Nanobody substitutions against a Chlamydiia HPr family protein

The target was an HPr family phosphocarrier protein from Chlamydiia, or possibly one domain of it.

Target sequence: MEEKVEANVKVKNKLGLHVRPATQIARILQKRKAKVTLTYKGQSVNARSIMSIMILAAPKNAQLKIEVEGRDASATLKDILSAFHQKFGEDG

Starting nanobody, numbered sequentially along the chain: EVQLVESGGGLVQAGGSLRLSCAASGSTISNYDVGWYRQAPGKQRVVVASIYLIDAEVYSNSVKGRFTISRDNAKNTVYLQMNSLKPEDTAVYYCWLERSPSVDYWGQGTQVTVSS

Backbone model:
């Protein structure tokens, strides 16, 4: 069963999508098989690549779209959304 | 016991709109992730749209931009606004509530039929 789902998310942590949040996203995806794409201001990147996430340079309050495709797409998206909601364990 | 009752389905022409409602009783929807599945004839049940407790809205790409999920906690009701309907949207639509890890409910469904 293959799903394709998407959501919008806001960066709530003070420092934005720097190396630590990017690493956490990549770590979440290590246990998942879904394809994950992040889009910010029309630029889309592969969320499994820490370097690609950092290239977005998304600051606090940035609005991103997350697209997830695969058998575990809904569960994968929920994990990523939870990380954004928890501010990647950082200060807002 | 939690009960979910879907309503608002029916027959509609392609390009038209419907609004589905899901009235919950026996618990408050504010304690759950909420959403809609649909099942087309001969196919498996698939996700349409969800609102998670963290207030994130999730959509299947097939309905993005056309459907909007919402909830009214005061009325204990979940909604699905369906615009620009297509024949491929024809399905039984099910409302669901979920609280991790193992608590979930869904209703009996409401039929939506989109004619060309």
């Amino acid at each position: 069963m293959e799903e394709k789902v998407e959501a919008n998310v806001k960066v709530k942590n003070k420092l934005g999508l720097h190396v630590r949040p990017a690493t956490q996203i990549a770590r979440i995806l290590q246990k998942r098989k879904a394809k994950v794409t992040l889009t910010y201001k029309g630029q889309s990147v592969n969320a499994r690549s820490i370097m690609s996430i950092m290239i977005l340079a998304a600051p606090k309050n940035a609005q991103l779209k997350i697209e997830v495709e695969g058998r575990d797409a809904s569960a994968t998206l929920k994990d990523i959304l939870s990380a954004f909601h928890q501010k990647f364990g950082e200060d807002g | 016991e939690v009960q979910l009752v879907e309503s608002g389905g029916g027959l509609v022409q392609a390009g038209g709109s419907l609004r589905l409602s899901c009235a919950a009783s026996g618990s408050t929807i504010s304690n759950y992730d909420v959403g809609w599945y649909r099942q087309a004839p001969g196919k498996q049940r698939v996700v349409v749209a969800s609102i998670y407790l963290i207030d994130a809205e999730v959509y299947s790409n097939s309905v993005k931009g056309r459907f909007t999920i919402s909830r009214d906690n005061a009325k204990n009701t979940v909604y699905l606004q369906m615009n620009s309907l297509k024949p491929e949207d024809t399905a039984v639509y099910y409302c669901w509530l979920e609280r991790s890890p193992s608590v979930d409910y869904w209703g009996q469904g409401t039929q939506v039929t989109v004619s060309s």

All structures and binding effects described here were predicted by computation, and none was measured in a laboratory.

The first mutant carried Y52W in CDR2, where the binder's Tyr52 lay against target Lys78 and Leu81. It ranked worse than the starting design, which remained the running best. No reliable binding mode emerged, and the larger ring may have been hard to fit into this interface.

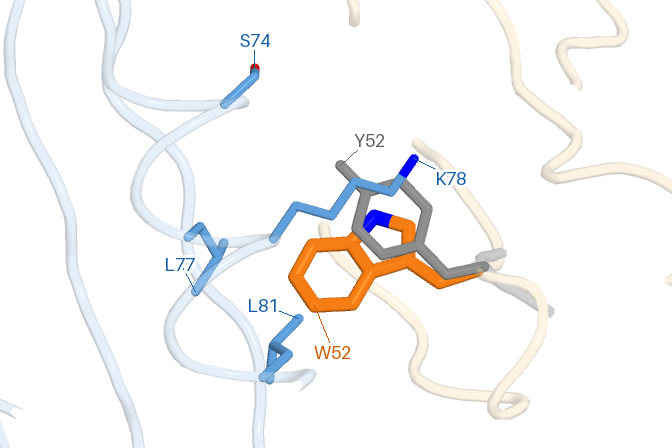
Y52W overlaid on the starting pose, with the old side chain in gray, the new one in orange, and target Ser74, Leu77, Lys78 and Leu81 in blue. Each close-up shows one of several predicted models, with close polar atoms joined by dashes; the text counts only contacts that most of the models share.

D33E in CDR1 was combined with E57K and V58A in CDR2. The binder's Asp33 had formed a salt bridge with target Lys78, Glu57 had grazed target Glu6, Ala7 and Asn8, and Val58 had rested on target Val5 and Leu77. The combination was expected to reduce affinity. Its placement was uncertain, and although alanine may have left a hydrophobic gap, no single substitution could be blamed.

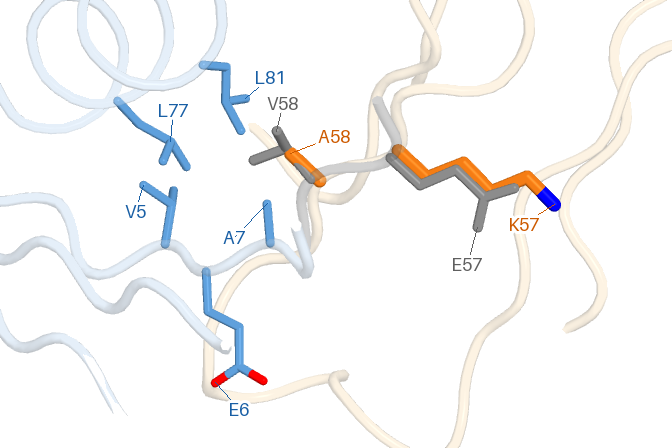
V58A and E57K overlaid on the starting pose, near target Val5, Glu6, Ala7, Leu77 and Leu81.

The next mutant joined Y59I in CDR2 with S100T and D104E in CDR3. The binder's Tyr59 had shared a backbone hydrogen bond with Glu6 on a target strand, while neither CDR3 residue had a lasting contact. This mutant ranked better and became the running best, with all three substitutions carried forward. Ile59 kept the hydrogen bond and also packed against Glu6, and the binder's Glu98 gained a salt bridge with target Lys78. Thr100 and Glu104 still made no steady contact. A beta-branched side chain plausibly suited the strand pairing, though this mutant alone could not assign the credit.

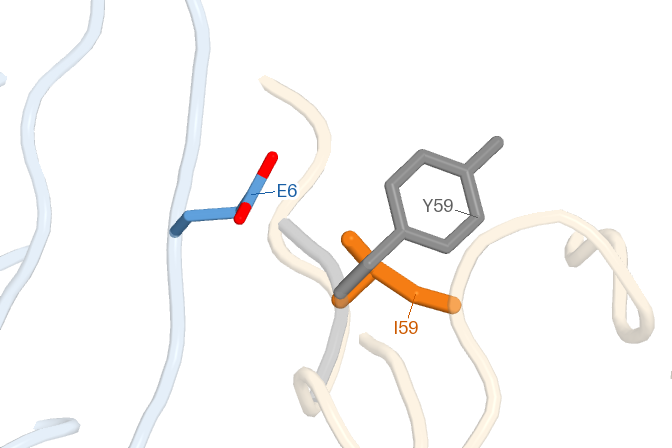
Y59I beside target Glu6.

I59L replaced the isoleucine that hydrogen-bonded to and lay against target Glu6. It ranked worse than the running best, and the complex could not be modelled with confidence. Leucine is the same size but branches farther from the backbone, so shape probably mattered more than hydrophobicity alone.

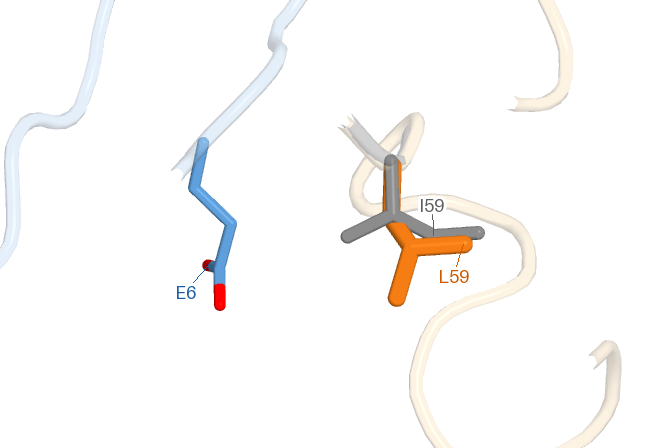
I59L beside target Glu6.

In CDR2, I54L altered a residue that touched Leu81 and His85 on the target helix. A large reduction in affinity was expected. With no dependable pose to inspect, one possible explanation was that moving the branch spoiled a close fit against the helix.

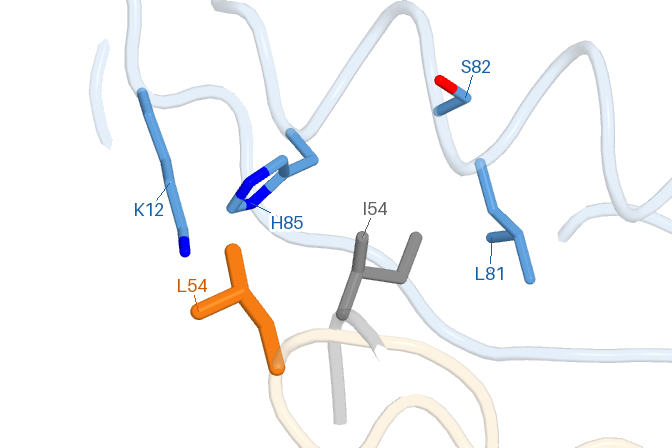
I54L with target Lys12, Leu81, Ser82 and His85.

D33Q exchanged the CDR1 aspartate, salt-bridged to target Lys78, for a longer, neutral amide. The mutant ranked far better and became the running best. Gln33 packed against target His85 instead. In the binder's framework, Gln44 gained a hydrogen bond to the backbone of target Arg71, while Val47 gained packing with target Val5 and a backbone hydrogen bond to target Ser74. The binder's Tyr52 lost its packing with Lys78, and Ile54 and Ala56 lost theirs with target Leu81. The nanobody appeared to have settled differently, engaging more of its framework, and its Glu98 may have been partner enough for Lys78.

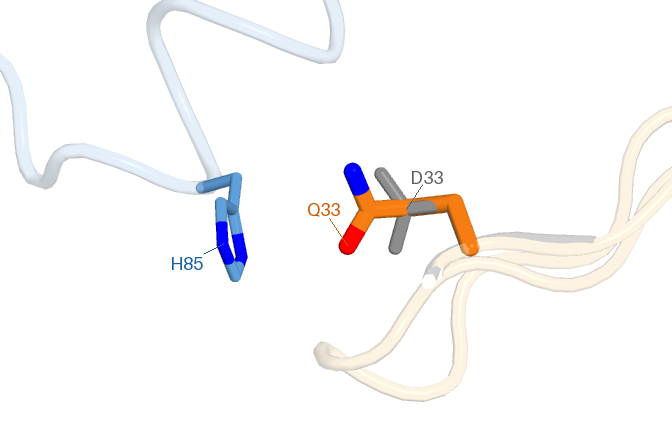
D33Q near target His85, with the earlier binder overlaid on the new pose.

I54L was then made in the new running best, where Ile54 sat among target Val9, Lys12, Phe84 and His85. It ranked far worse and gave no trustworthy pose. This largely nonpolar site between target strand and helix seemed to favor the shape of isoleucine.

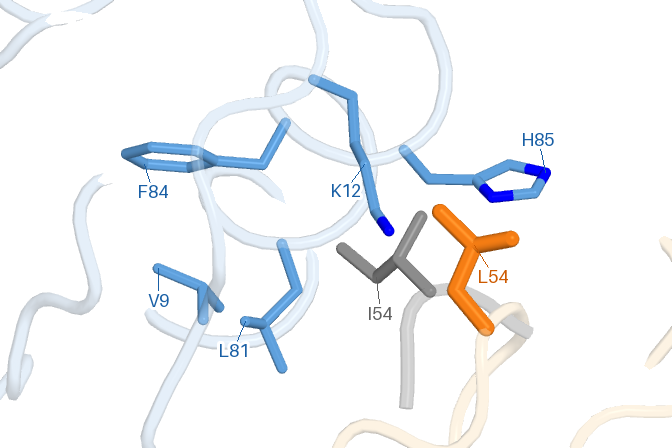
I54L among target Val9, Lys12, Leu81, Phe84 and His85.

I59Y restored the original tyrosine in place of the isoleucine paired with target Glu6. The reversion was expected to reduce affinity greatly, and the binding mode became uncertain. Because Thr100 and Glu104 stayed in the binder, this showed that Ile59 itself mattered in the running best, perhaps through its packing against Glu6.

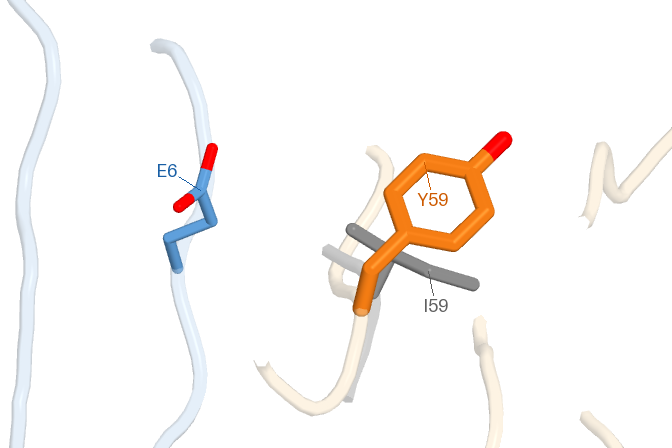
I59Y beside target Glu6.

A56F put an aromatic ring at a CDR2 position where alanine touched target Val9. This mutant ranked far worse. It could not be placed reliably, probably because the space beside the target strand held little more than a methyl group.

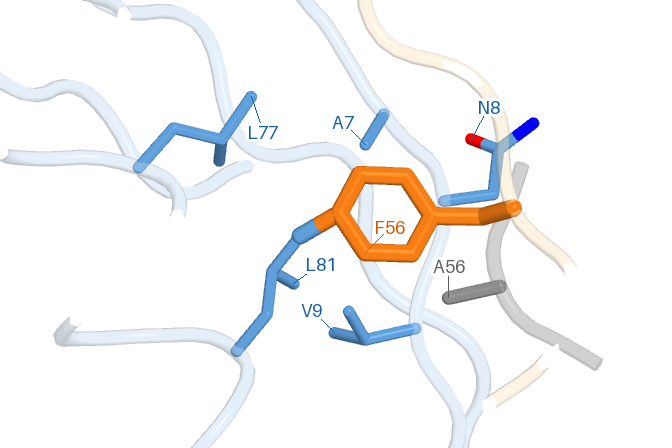
A56F with target Ala7, Asn8, Val9, Leu77 and Leu81.

I54T, I59K and P101L came together. The binder's Ile54 had contacted target Val9, Lys12, Phe84 and His85, Ile59 had paired with target Glu6, and Pro101 in CDR3 had only brushed target Ser82 and Gln86. The set was expected to reduce affinity sharply. Thr54 retained only His85, Lys59 kept only the backbone hydrogen bond, and the binder's Glu98 lost its salt bridge with target Lys78. These losses likely outweighed the new packing of Leu101 against Ser82, though their separate effects were unknown.

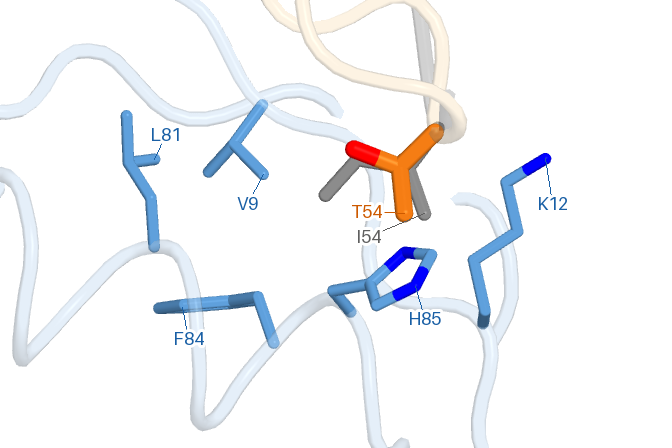
I54T among target Val9, Lys12, Leu81, Phe84 and His85.

Another mutant combined Y52R, L53Y and A56R, at CDR2 positions that touched target Leu81, His85 and Val9, respectively. It ranked far worse, with no convincing complex. Two long, charged side chains may have been ill suited to these hydrophobic partners, but none of the substitutions was tested alone.

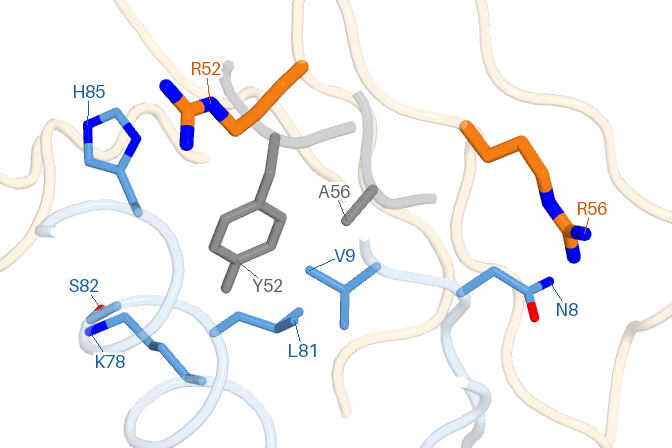
Y52R and A56R overlaid on the earlier pose, near target Asn8, Val9, Lys78, Leu81, Ser82 and His85.

Y52I swapped the aromatic ring resting on target Leu81 for a smaller aliphatic group. The result ranked worse. Ile52 reached both target Lys78 and Leu81, and the binder's Leu53 also met Leu81, but framework residues Gln44 and Val47 lost their contacts with target Arg71, Val5 and Ser74. The binder's Lys64 also came near the like-charged target Lys65. Local packing seemed to have come at the cost of the wider fit.

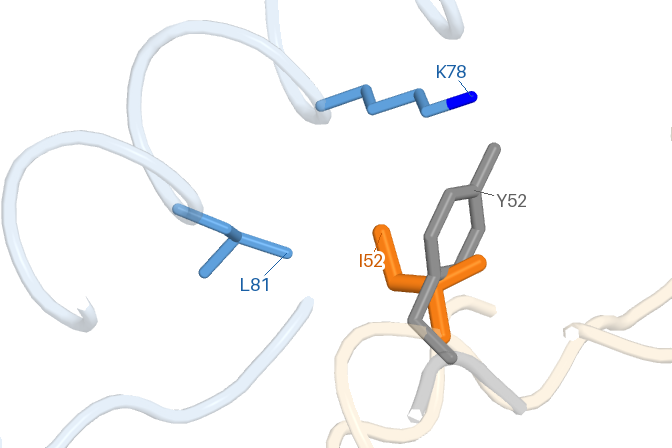
Y52I near target Lys78 and Leu81, with the earlier binder overlaid on the new pose.

E57Y changed a CDR2 glutamate that only skimmed target Glu6, Ala7 and Asn8. Reduced affinity was expected. Tyr57 stayed just as peripheral, and the binder's Tyr52 regained target Lys78, but the Gln44 and Val47 framework contacts disappeared. The contacts at position 57 did not explain this shift.

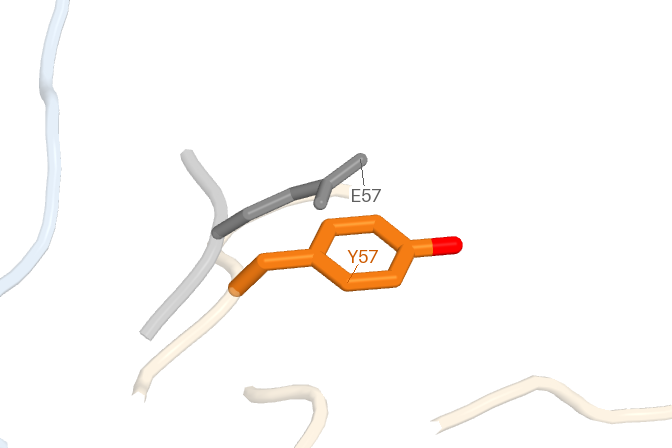
E57Y, with no target residue close enough to be drawn.

V58W enlarged a CDR2 side chain lying against target Ala7 and Leu77. It ranked far worse than the running best. No clear pose was found, suggesting that an indole was too bulky for this spot between the target's strand and helix.

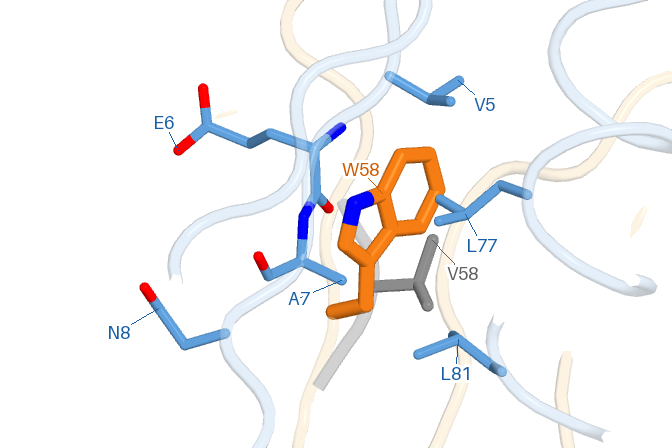
V58W overlaid on the earlier pose, near target Val5, Glu6, Ala7, Asn8, Leu77 and Leu81.

V58L added just one carbon to the same valine beside target Ala7 and Leu77. The substitution was expected to reduce affinity greatly, and it left the placement unresolved. The position appeared to need valine's compact, beta-branched shape.

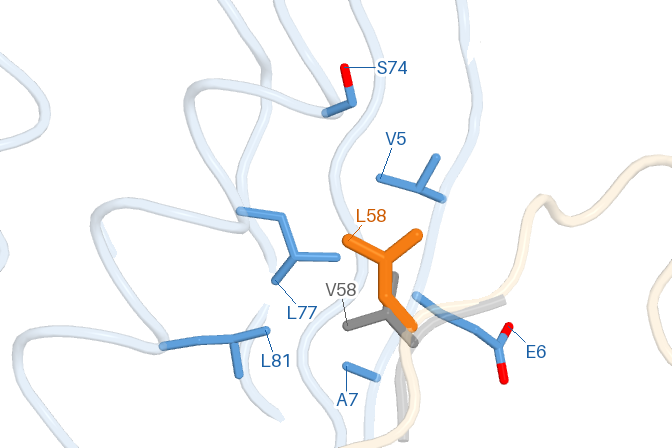
V58L with target Val5, Glu6, Ala7, Ser74, Leu77 and Leu81.

I54L, E57R and I59V were made together. In the binder, Ile54 had occupied the site around target Phe84 and His85, Glu57 had lightly touched the target strand, and Ile59 had paired with target Glu6. The mutant ranked far worse and had no reliable pose. I54L had been very damaging alone and could have accounted for this, so little could be concluded about the other two.

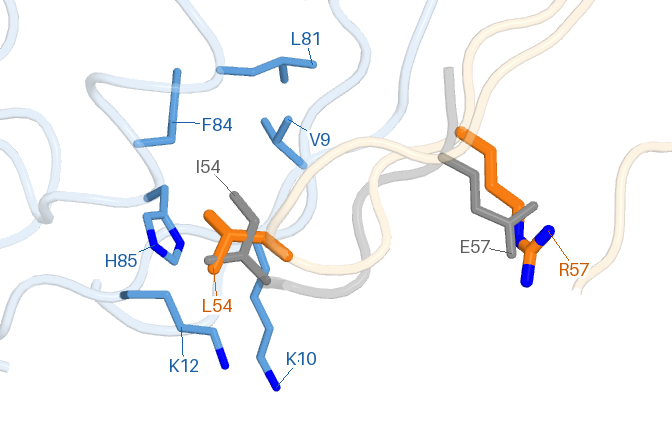
I54L and E57R with target Val9, Lys10, Lys12, Leu81, Phe84 and His85.

Y52F and I59V were combined with R99A in CDR3. The binder's Tyr52 had leaned on target Leu81, Ile59 had paired with target Glu6, and Arg99 had made marginal contact with target His85. A large reduction in affinity was expected. The model was too uncertain to trace the loss to any one contact.

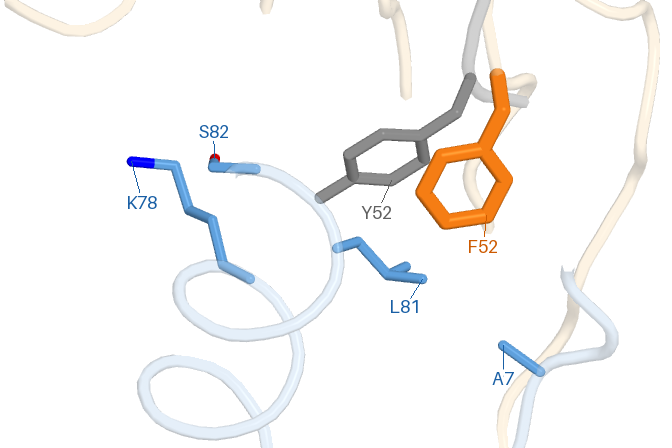
Y52F overlaid on the earlier pose, near target Ala7, Lys78, Leu81 and Ser82.

Y52F alone removed only the hydroxyl from the ring against target Leu81. It ranked far worse. Phe52 contacted target Leu81 and Ser82, and the binder's Ala56 regained Leu81, but the Gln44 and Val47 framework contacts were lost. A polar group on the ring may have helped orient the nanobody, although no hydrogen bond from the hydroxyl to the target had been seen.

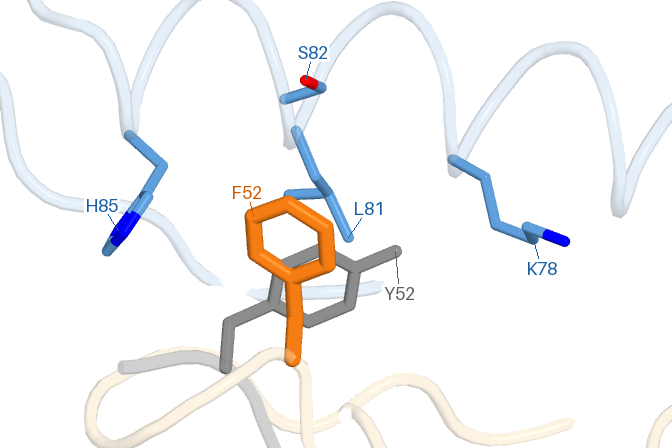
Y52F with target Lys78, Leu81, Ser82 and His85.

Y52W was made in the running best, whose Tyr52 packed against target Leu81 but no longer against Lys78. The substitution was expected to enhance affinity, and it was kept. Trp52 spanned target Lys78, Leu81 and Ser82. The binder's Asn61 gained a hydrogen bond to target Glu6, although its Lys64 approached the like charge of target Lys65. The same substitution had ranked worse in the starting design, so the intervening changes had probably positioned the nanobody to let the broad indole lie along the helix.

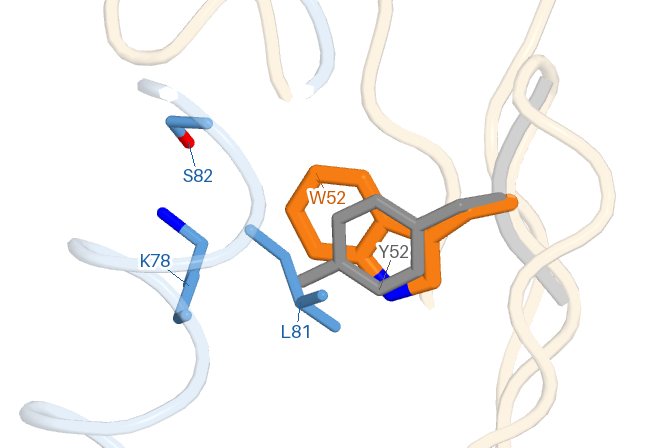
Y52W with target Lys78, Leu81 and Ser82.

This mutant was the best design overall. It carried D33Q, Y52W, Y59I, S100T and D104E, ranked far better than the starting design, and had a confidently predicted interface.

Final sequence: EVQLVESGGGLVQAGGSLRLSCAASGSTISNYQVGWYRQAPGKQRVVVASIWLIDAEVISNSVKGRFTISRDNAKNTVYLQMNSLKPEDTAVYYCWLERTPSVEYWGQGTQVTVSS

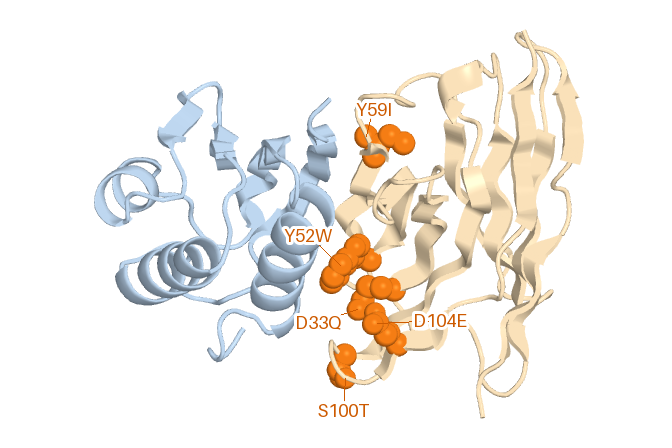
The whole final complex, with the target in pale blue, the binder in pale orange, and side chains that differ from the start as orange spheres.

The predictions favored a binder that held the target's strand and helix together, using both CDR2 and the framework. Along the strand, the binder's Ile59 and Asn61 made backbone hydrogen bonds with target Glu6 and Lys4, and its Lys64 formed a salt bridge with Glu6. The binder's hydrophobic positions needed particular shapes: isoleucine at 59, isoleucine at 54 against target Phe84 and His85, a small alanine at 56 against target Val9, and valine at 58 against target Leu77.

Along the helix, the predictions favored neutral glutamine over aspartate at binder position 33, with the binder's Leu53 against target His85 and its Trp96 and Glu98 engaging target Lys78. Binder position 52 did best with an aromatic ring bearing a polar group, and tryptophan surpassed tyrosine only once the other retained substitutions were present. The predictions disfavored leucine in place of the beta-branched residues at binder positions 54, 58 and 59, added bulk at 56 or 58, and substitutions that gained local packing while releasing the framework contacts of Gln44 and Val47.